The starting design was a 116-residue nanobody, modelled against a mostly helical face of the RNA-binding protein KhpA. All the effects on binding described here were predicted by computation, and none was measured.

KhpA target: MKQLLETIAKSLVDCPDEVQVSEVTGEQSIILELKVAPEDMGKVIGKQGRIAKAIRTVIKAAAVKENKRVVVEII

Starting nanobody: EVQLVESGGGLVQPGRSLTLSCAASGFTLSNLLTGWYRQAPGKQRELVAAIIAQFAGYADSVKGRFTISRDNAKNSIYLQMNSLRPEDTALYYCAALSSYSDDDYWGQGTQVTVSS

Folding the sequences together gives this model.
Amino acid sequence: MKQLLETIAKSLVDCPDEVQVSEVTGEQSIILELKVAPEDMGKVIGKQGRIAKAIRTVIKAAAVKENKRVVVEII
Amino acid sequence: EVQLVESGGGLVQPGRSLTLSCAASGFTLSNLLTGWYRQAPGKQRELVAAIIAQFAGYADSVKGRFTISRDNAKNSIYLQMNSLRPEDTALYYCAALSSYSDDDYWGQGTQVTVSS
Repeated sequence: MKQLLETIAKSLVDCPDEVQVSEVTGEQSIILELKVAPEDMGKVIGKQGRIAKAIRTVIKAAAVKENKRVVVEII
Repeated sequence: EVQLVESGGGLVQPGRSLTLSCAASGFTLSNLLTGWYRQAPGKQRELVAAIIAQFAGYADSVKGRFTISRDNAKNSIYLQMNSLRPEDTALYYCAALSSYSDDDYWGQGTQVTVSS
């Protein structure tokens, strides 16, 4: 899931080398923190949050297949 | 010219199936975040399913009934809709979401009506 989120984000941004994904394991879930270059933030969020919503939907589906609960934070 | 063209919509009875198709021209879908959205009368457009690479995600309301797929050779995505319900009635849109343009790519939509 970390690798999947990283792959998606790098495909969306102008500065793929600035893409960082951190995994924080919580008691009941995994938190994936996505960091991008400041100029790329809008590209990951998209108009009206449409891209961010689509990203979260895909990651959530992948996590269910692995019996994990995941939350994506974009920072 | 960049286009997405949806097809496969129609009028069907509850419990039946439909397959929607979306063909892209003028660009390649294979690495884009692509998906299906729908808009029922008086409601906001909502995400139904999205796909990138071999990974797919679904809205809770369609999970287990709808399947999204992509055929890179045909530069197309598909939505298999099973066990259709009247609440699935909507105009269904194909979309490709790009970071290189301020505009997402959208089709014109194909109408799906589920009624007795």

Numbering is sequential along each chain. The binder's Leu33, in CDR1, rested on target Ala54, while Ile52 and Phe55 in CDR2 met target Ile8 and Leu4. In CDR3, Leu97 touched target Ile51, Ser99 and Asp102 supplied hydrogen bonds, and Asp103 and Asp104 formed salt bridges with target Lys47 and Arg50. Framework residues Leu47 and Trp106 added further packing.

Trial 1 introduced S99V, replacing a serine that hydrogen-bonded to the backbone of target Leu12 and lay against Leu12 and Lys43. The modelled interaction got weaker, and the mutation was dropped. No reliable pose emerged, but a branched side chain may have been awkward here.

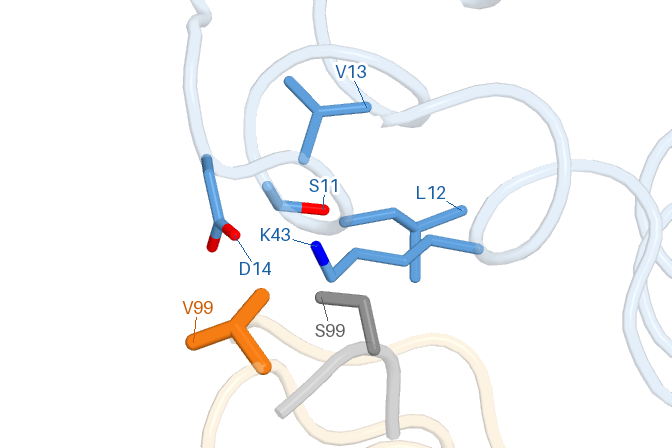
S99V, with the old side chain in gray, the new one in orange, and target residues including Leu12 and Lys43 in blue. Dashes in these pictures mark polar contacts in a single prediction; the description keeps to bonds found in a majority of the models.

Trial 2 made D102G in CDR3, where the aspartate's backbone hydrogen-bonded to target Lys47. This design was predicted to bind more tightly and became the running best. Glycine had no steady contact and binder Ser99 lost its hydrogen bond, but binder Tyr37 and Arg45 reached target Arg50, and binder Phe55 met target Ala62. A more flexible loop may have let the nanobody settle differently.

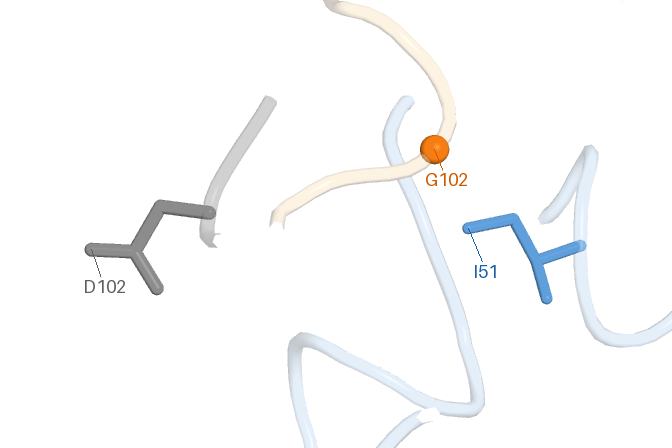
D102G near target Ile51, with the old binder laid onto the new pose.

In trial 3, L33V shortened a leucine that by then touched target Ala54 and Ile55. The mutation was predicted to be advantageous and was kept. The pose shifted, placing valine against target Leu12 and Ile51 and binder Ile52 against target Ala54 and Ile55. At target Arg50, binder Leu97 came in as Tyr37 and the like-charged Arg45 withdrew. Better packing and less repulsion could both have contributed.

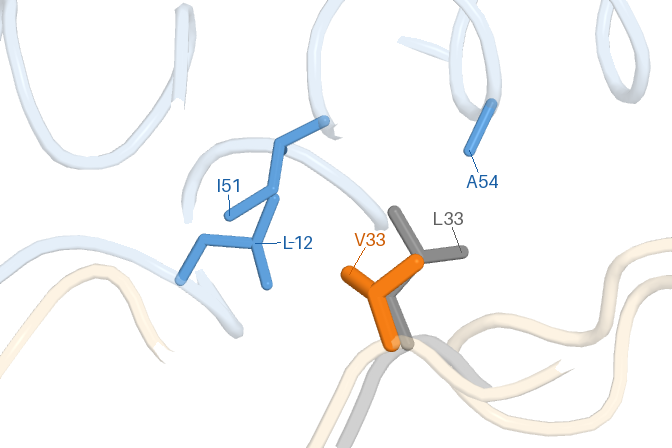
L33V with target Leu12, Ile51 and Ala54, the old binder overlaid on the new pose.

Trial 4 tried G57N at a CDR2 glycine that grazed target Thr57, Val58 and Ala61. The variant was predicted to bind far more weakly and was discarded. It could not be placed with confidence, possibly because there was little room for a side chain so near the helix.

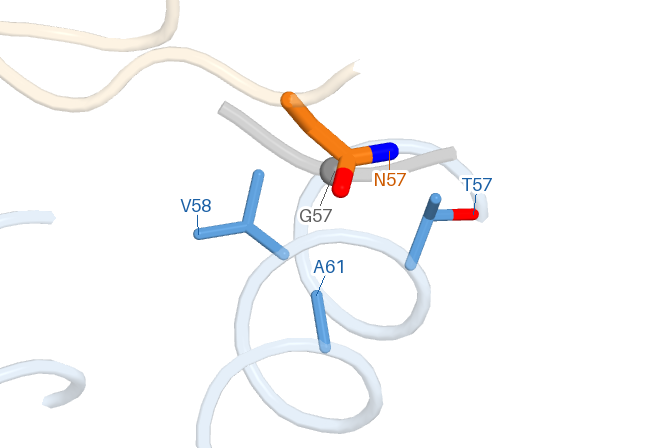
G57N beside target Thr57, Val58 and Ala61.

Trial 5, I52V, trimmed the isoleucine lying against target Ile8, Ala54, Ile55 and Val58. The change was predicted to be tolerated, with no clear gain, so isoleucine stayed. Valine held all those partners except Ile55, and binder Ala53 picked up target Ile8, although binder Val33 and Ala50 lost contacts. A smaller hydrophobic residue apparently did much the same job.

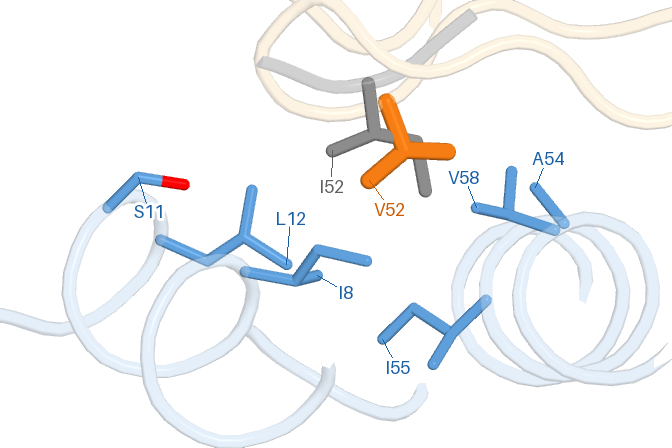
I52V among target Ile8, Ala54, Ile55 and Val58.

Trial 6 brought Y100K to a CDR3 tyrosine with no consistent target contact. The modelled interaction got stronger, and lysine was carried forward. It formed a salt bridge with target Asp14 and a hydrogen bond to the backbone of Val13, suggesting that a long, positive side chain suited this target loop.

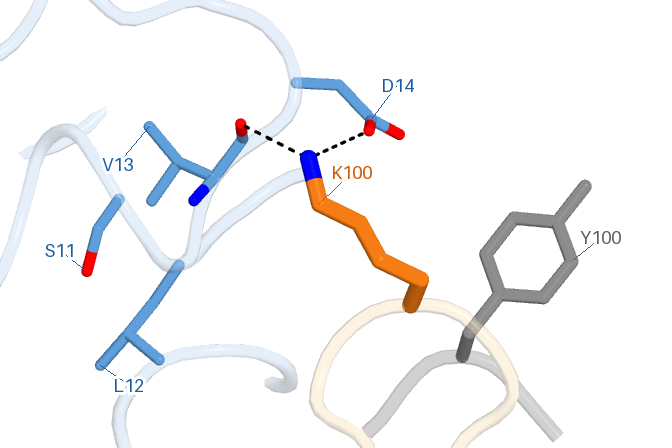
Y100K beside target Ser11, Leu12, Val13 and Asp14.

In trial 7, A59S added a hydroxyl to a CDR2 alanine that only brushed target Thr57. Predicted binding was essentially unchanged, and alanine remained. Serine made the same glancing contact, probably too peripheral to matter.

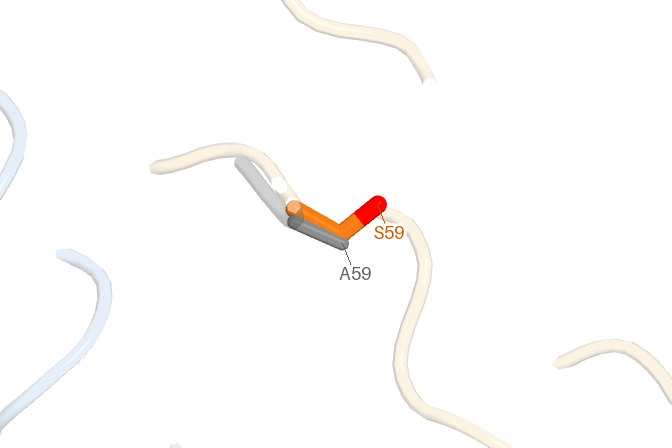
A59S, with no target residue close enough to be drawn.

Trial 8 combined I52F, S99W and G102E. Binder Ile52 lay against target Ile8, Ala54, Ile55 and Val58; Ser99 touched target Leu12 and Lys43, its hydrogen bond restored; and Gly102 skimmed target Lys47. The combination was predicted to be severely damaging and was rejected. In a shifted pose, phenylalanine met target Leu4, Thr7 and Ile8, tryptophan met Ser11, Leu12 and Val13, and glutamate hardly reached Lys47. Binder Lys100 lost its salt bridge and hydrogen bond. The added bulk may have displaced the nanobody, though no single mutation could be blamed.

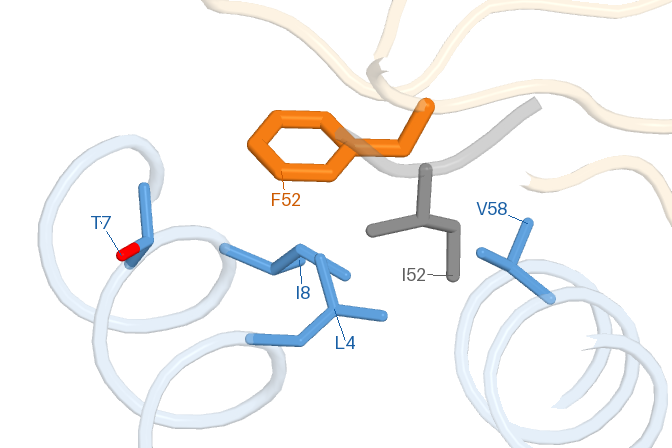
I52F with target Leu4, Thr7, Ile8 and Val58, the old binder overlaid on the new pose.

Trial 9 made I52T alone, at the isoleucine on that same hydrophobic patch. The modelled interaction got much weaker, leaving the running best as it was. There was no dependable pose to inspect. Threonine is about the size of the tolerated valine, so the likely problem was its polar hydroxyl among nonpolar neighbours.

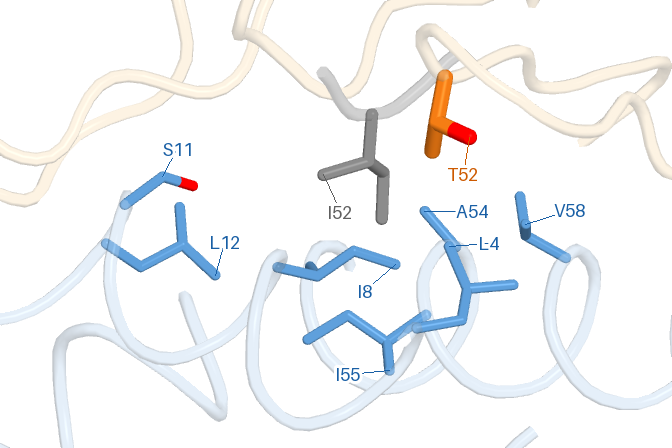
I52T amid target residues including Ile8, Ala54, Ile55 and Val58.

In trial 10, S99A removed the hydroxyl from the serine that touched target Lys43 and hydrogen-bonded to Leu12. The design was predicted to bind more tightly and took over as the running best. Alanine still touched both residues. Binder Lys100 traded its polar contacts for packing against target Leu12, and binder Asp104 left target Lys47. Given the result with valine, small size seemed to matter more here than the hydrogen bond.

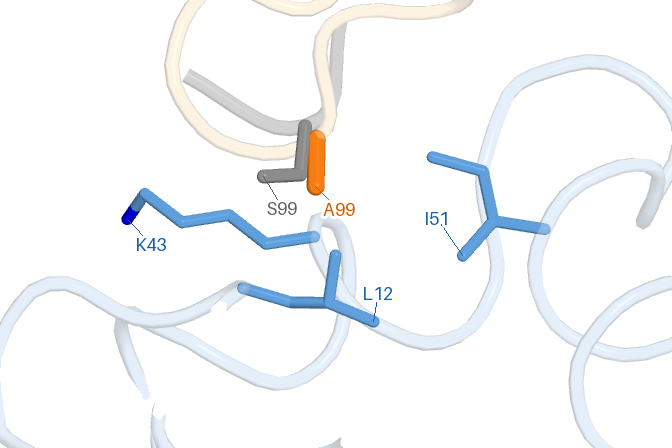
S99A with target Leu12, Lys43 and Ile51.

Trial 11 tested V33W, where valine now made only light contact with target Leu12 and Ala54. Predicted binding fell sharply, and valine was retained. No convincing pose was found. Since valine had also outperformed leucine, this position probably had limited space.

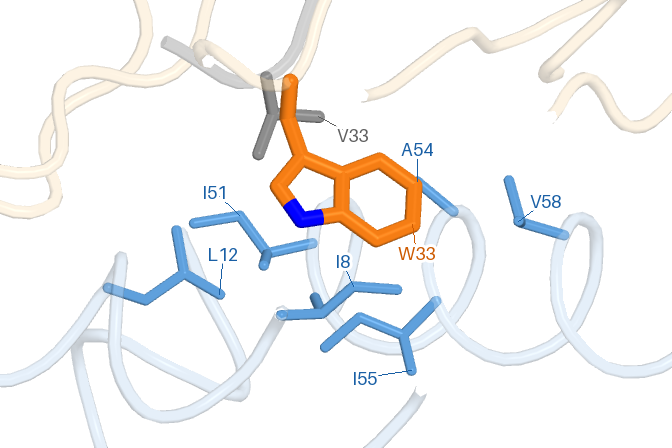
V33W among target residues including Leu12, Ile51 and Ala54.

Trial 12 changed CDR2 with A53I, F55Y and A56P. Binder Ala53 had no stable contact, Phe55 rested on target Leu4 and Ile8, and Ala56 grazed target Val58 and Ala61. Together the mutations were predicted to be advantageous, and all three were kept. Isoleucine reached target Thr7, Ile8 and Ser11, while tyrosine and proline preserved their predecessors' contacts. Extra packing or a stiffer loop could have helped, but the contributions were never separated.

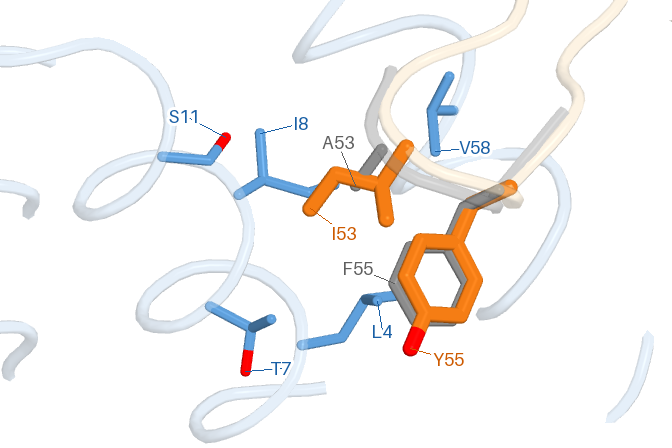
F55Y and A53I with target Leu4, Thr7, Ile8, Ser11 and Val58.

Trial 13 reversed a CDR3 charge with D103K, at an aspartate by now only just touching target Lys47. The modelled interaction held about level, and the mutation was not adopted. Lysine found no lasting partner, suggesting that this pose did not depend on the original salt bridge.

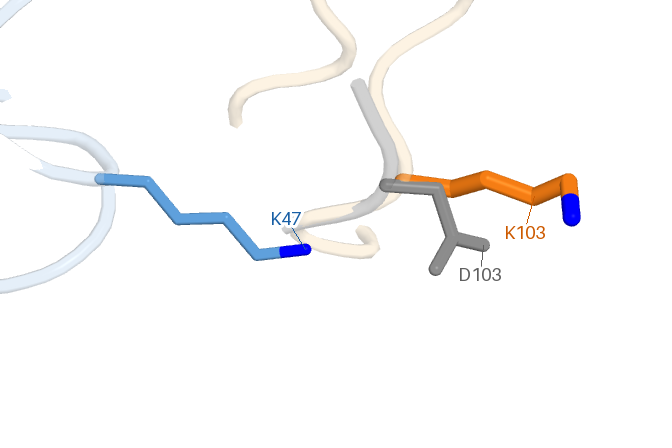
D103K near target Lys47.

Trial 14 made T28S at a CDR1 threonine that did not consistently reach the target. It was predicted to be neutral, so threonine stayed. Serine was similarly uninvolved, and a contact gained between binder Ala50 and target Ala54 apparently added little.

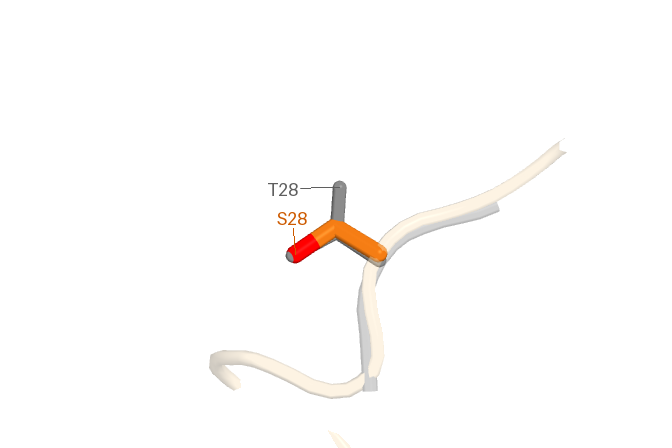
T28S, with no target residue near enough to appear.

In trial 15, Y58R replaced a CDR2 tyrosine that lightly touched target Thr57. The variant was predicted to bind more weakly and was set aside. Arginine made the same faint contact, so the contacts did not explain the loss.

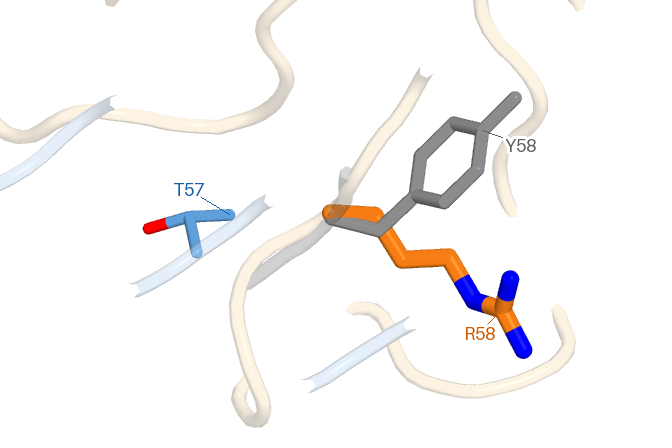
Y58R beside target Thr57.

Trial 16, Q54E, put a negative charge in place of a CDR2 glutamine with no regular target partner. Predicted binding scarcely moved, and glutamine was retained. Glutamate also went unpartnered, presumably leaving its charge with little influence.

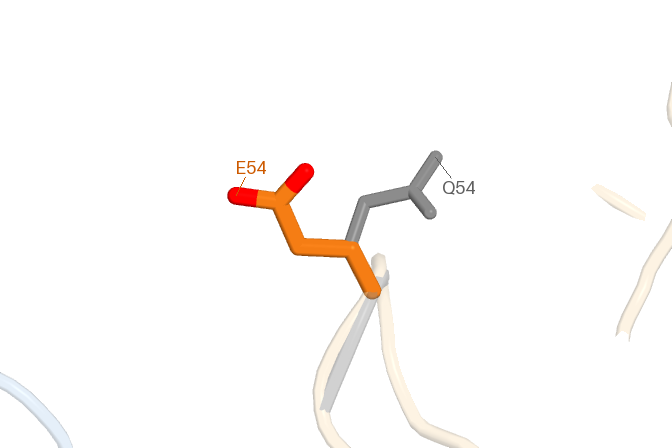
Q54E, with no target residue within drawing distance.

Trial 17 joined S30R and T34L in CDR1 with D103K. Neither CDR1 residue had a steady target contact, and the aspartate brushed target Lys47. The set was predicted to be tolerated but no better, and was not kept. None of the new side chains engaged the target consistently, which may explain the result, although binder Ala50 and Lys100 gained contacts with target Ala54 and Val13, respectively.

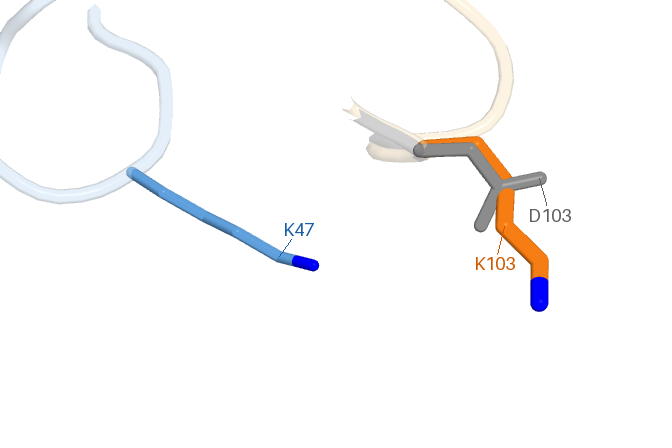
D103K from the triple mutation, shown with target Lys47.

The overall best was the design from trial 12, carrying L33V, A53I, F55Y, A56P, S99A, Y100K and D102G. It was predicted to bind far more tightly than the start, with a confidently modelled interface.

Final nanobody: EVQLVESGGGLVQPGRSLTLSCAASGFTLSNLVTGWYRQAPGKQRELVAAIIIQYPGYADSVKGRFTISRDNAKNSIYLQMNSLRPEDTALYYCAALSAKSGDDYWGQGTQVTVSS

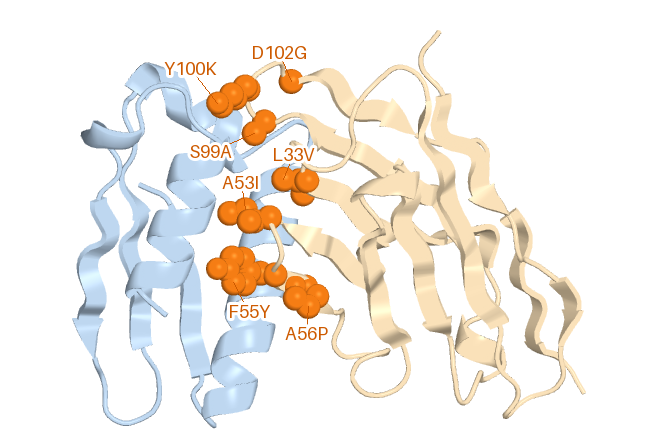
The whole final complex, with the target in pale blue, the binder in pale orange and side chains that differ from the start as orange spheres.

Against this face of KhpA, the predictions favored closely fitted hydrophobic packing. Binder position 52 suited isoleucine or valine, against target Ile8, Ala54 and Val58. Binder Ile53 and Tyr55, introduced together with Pro56, covered target Leu4, Thr7, Ile8 and Ser11. Around target Leu12, compact side chains did best: valine at binder position 33 and alanine at 99. Binder Leu97 and Trp106 leaned on target Arg50, and binder Leu47 on target Lys53 and Thr57, though these three were never varied.

Around that core, the predictions preferred glycine at binder position 102, whose backbone ended up hydrogen-bonded to target Lys47, and lysine at 100, even though its salt bridge did not persist. The final model also paired binder Asp60 with target Lys60. The changes they argued against were bulk at binder positions 33 and 99, a polar residue at 52, asparagine for Gly57, arginine for Tyr58, and the combination that put large aromatics at both 52 and 99.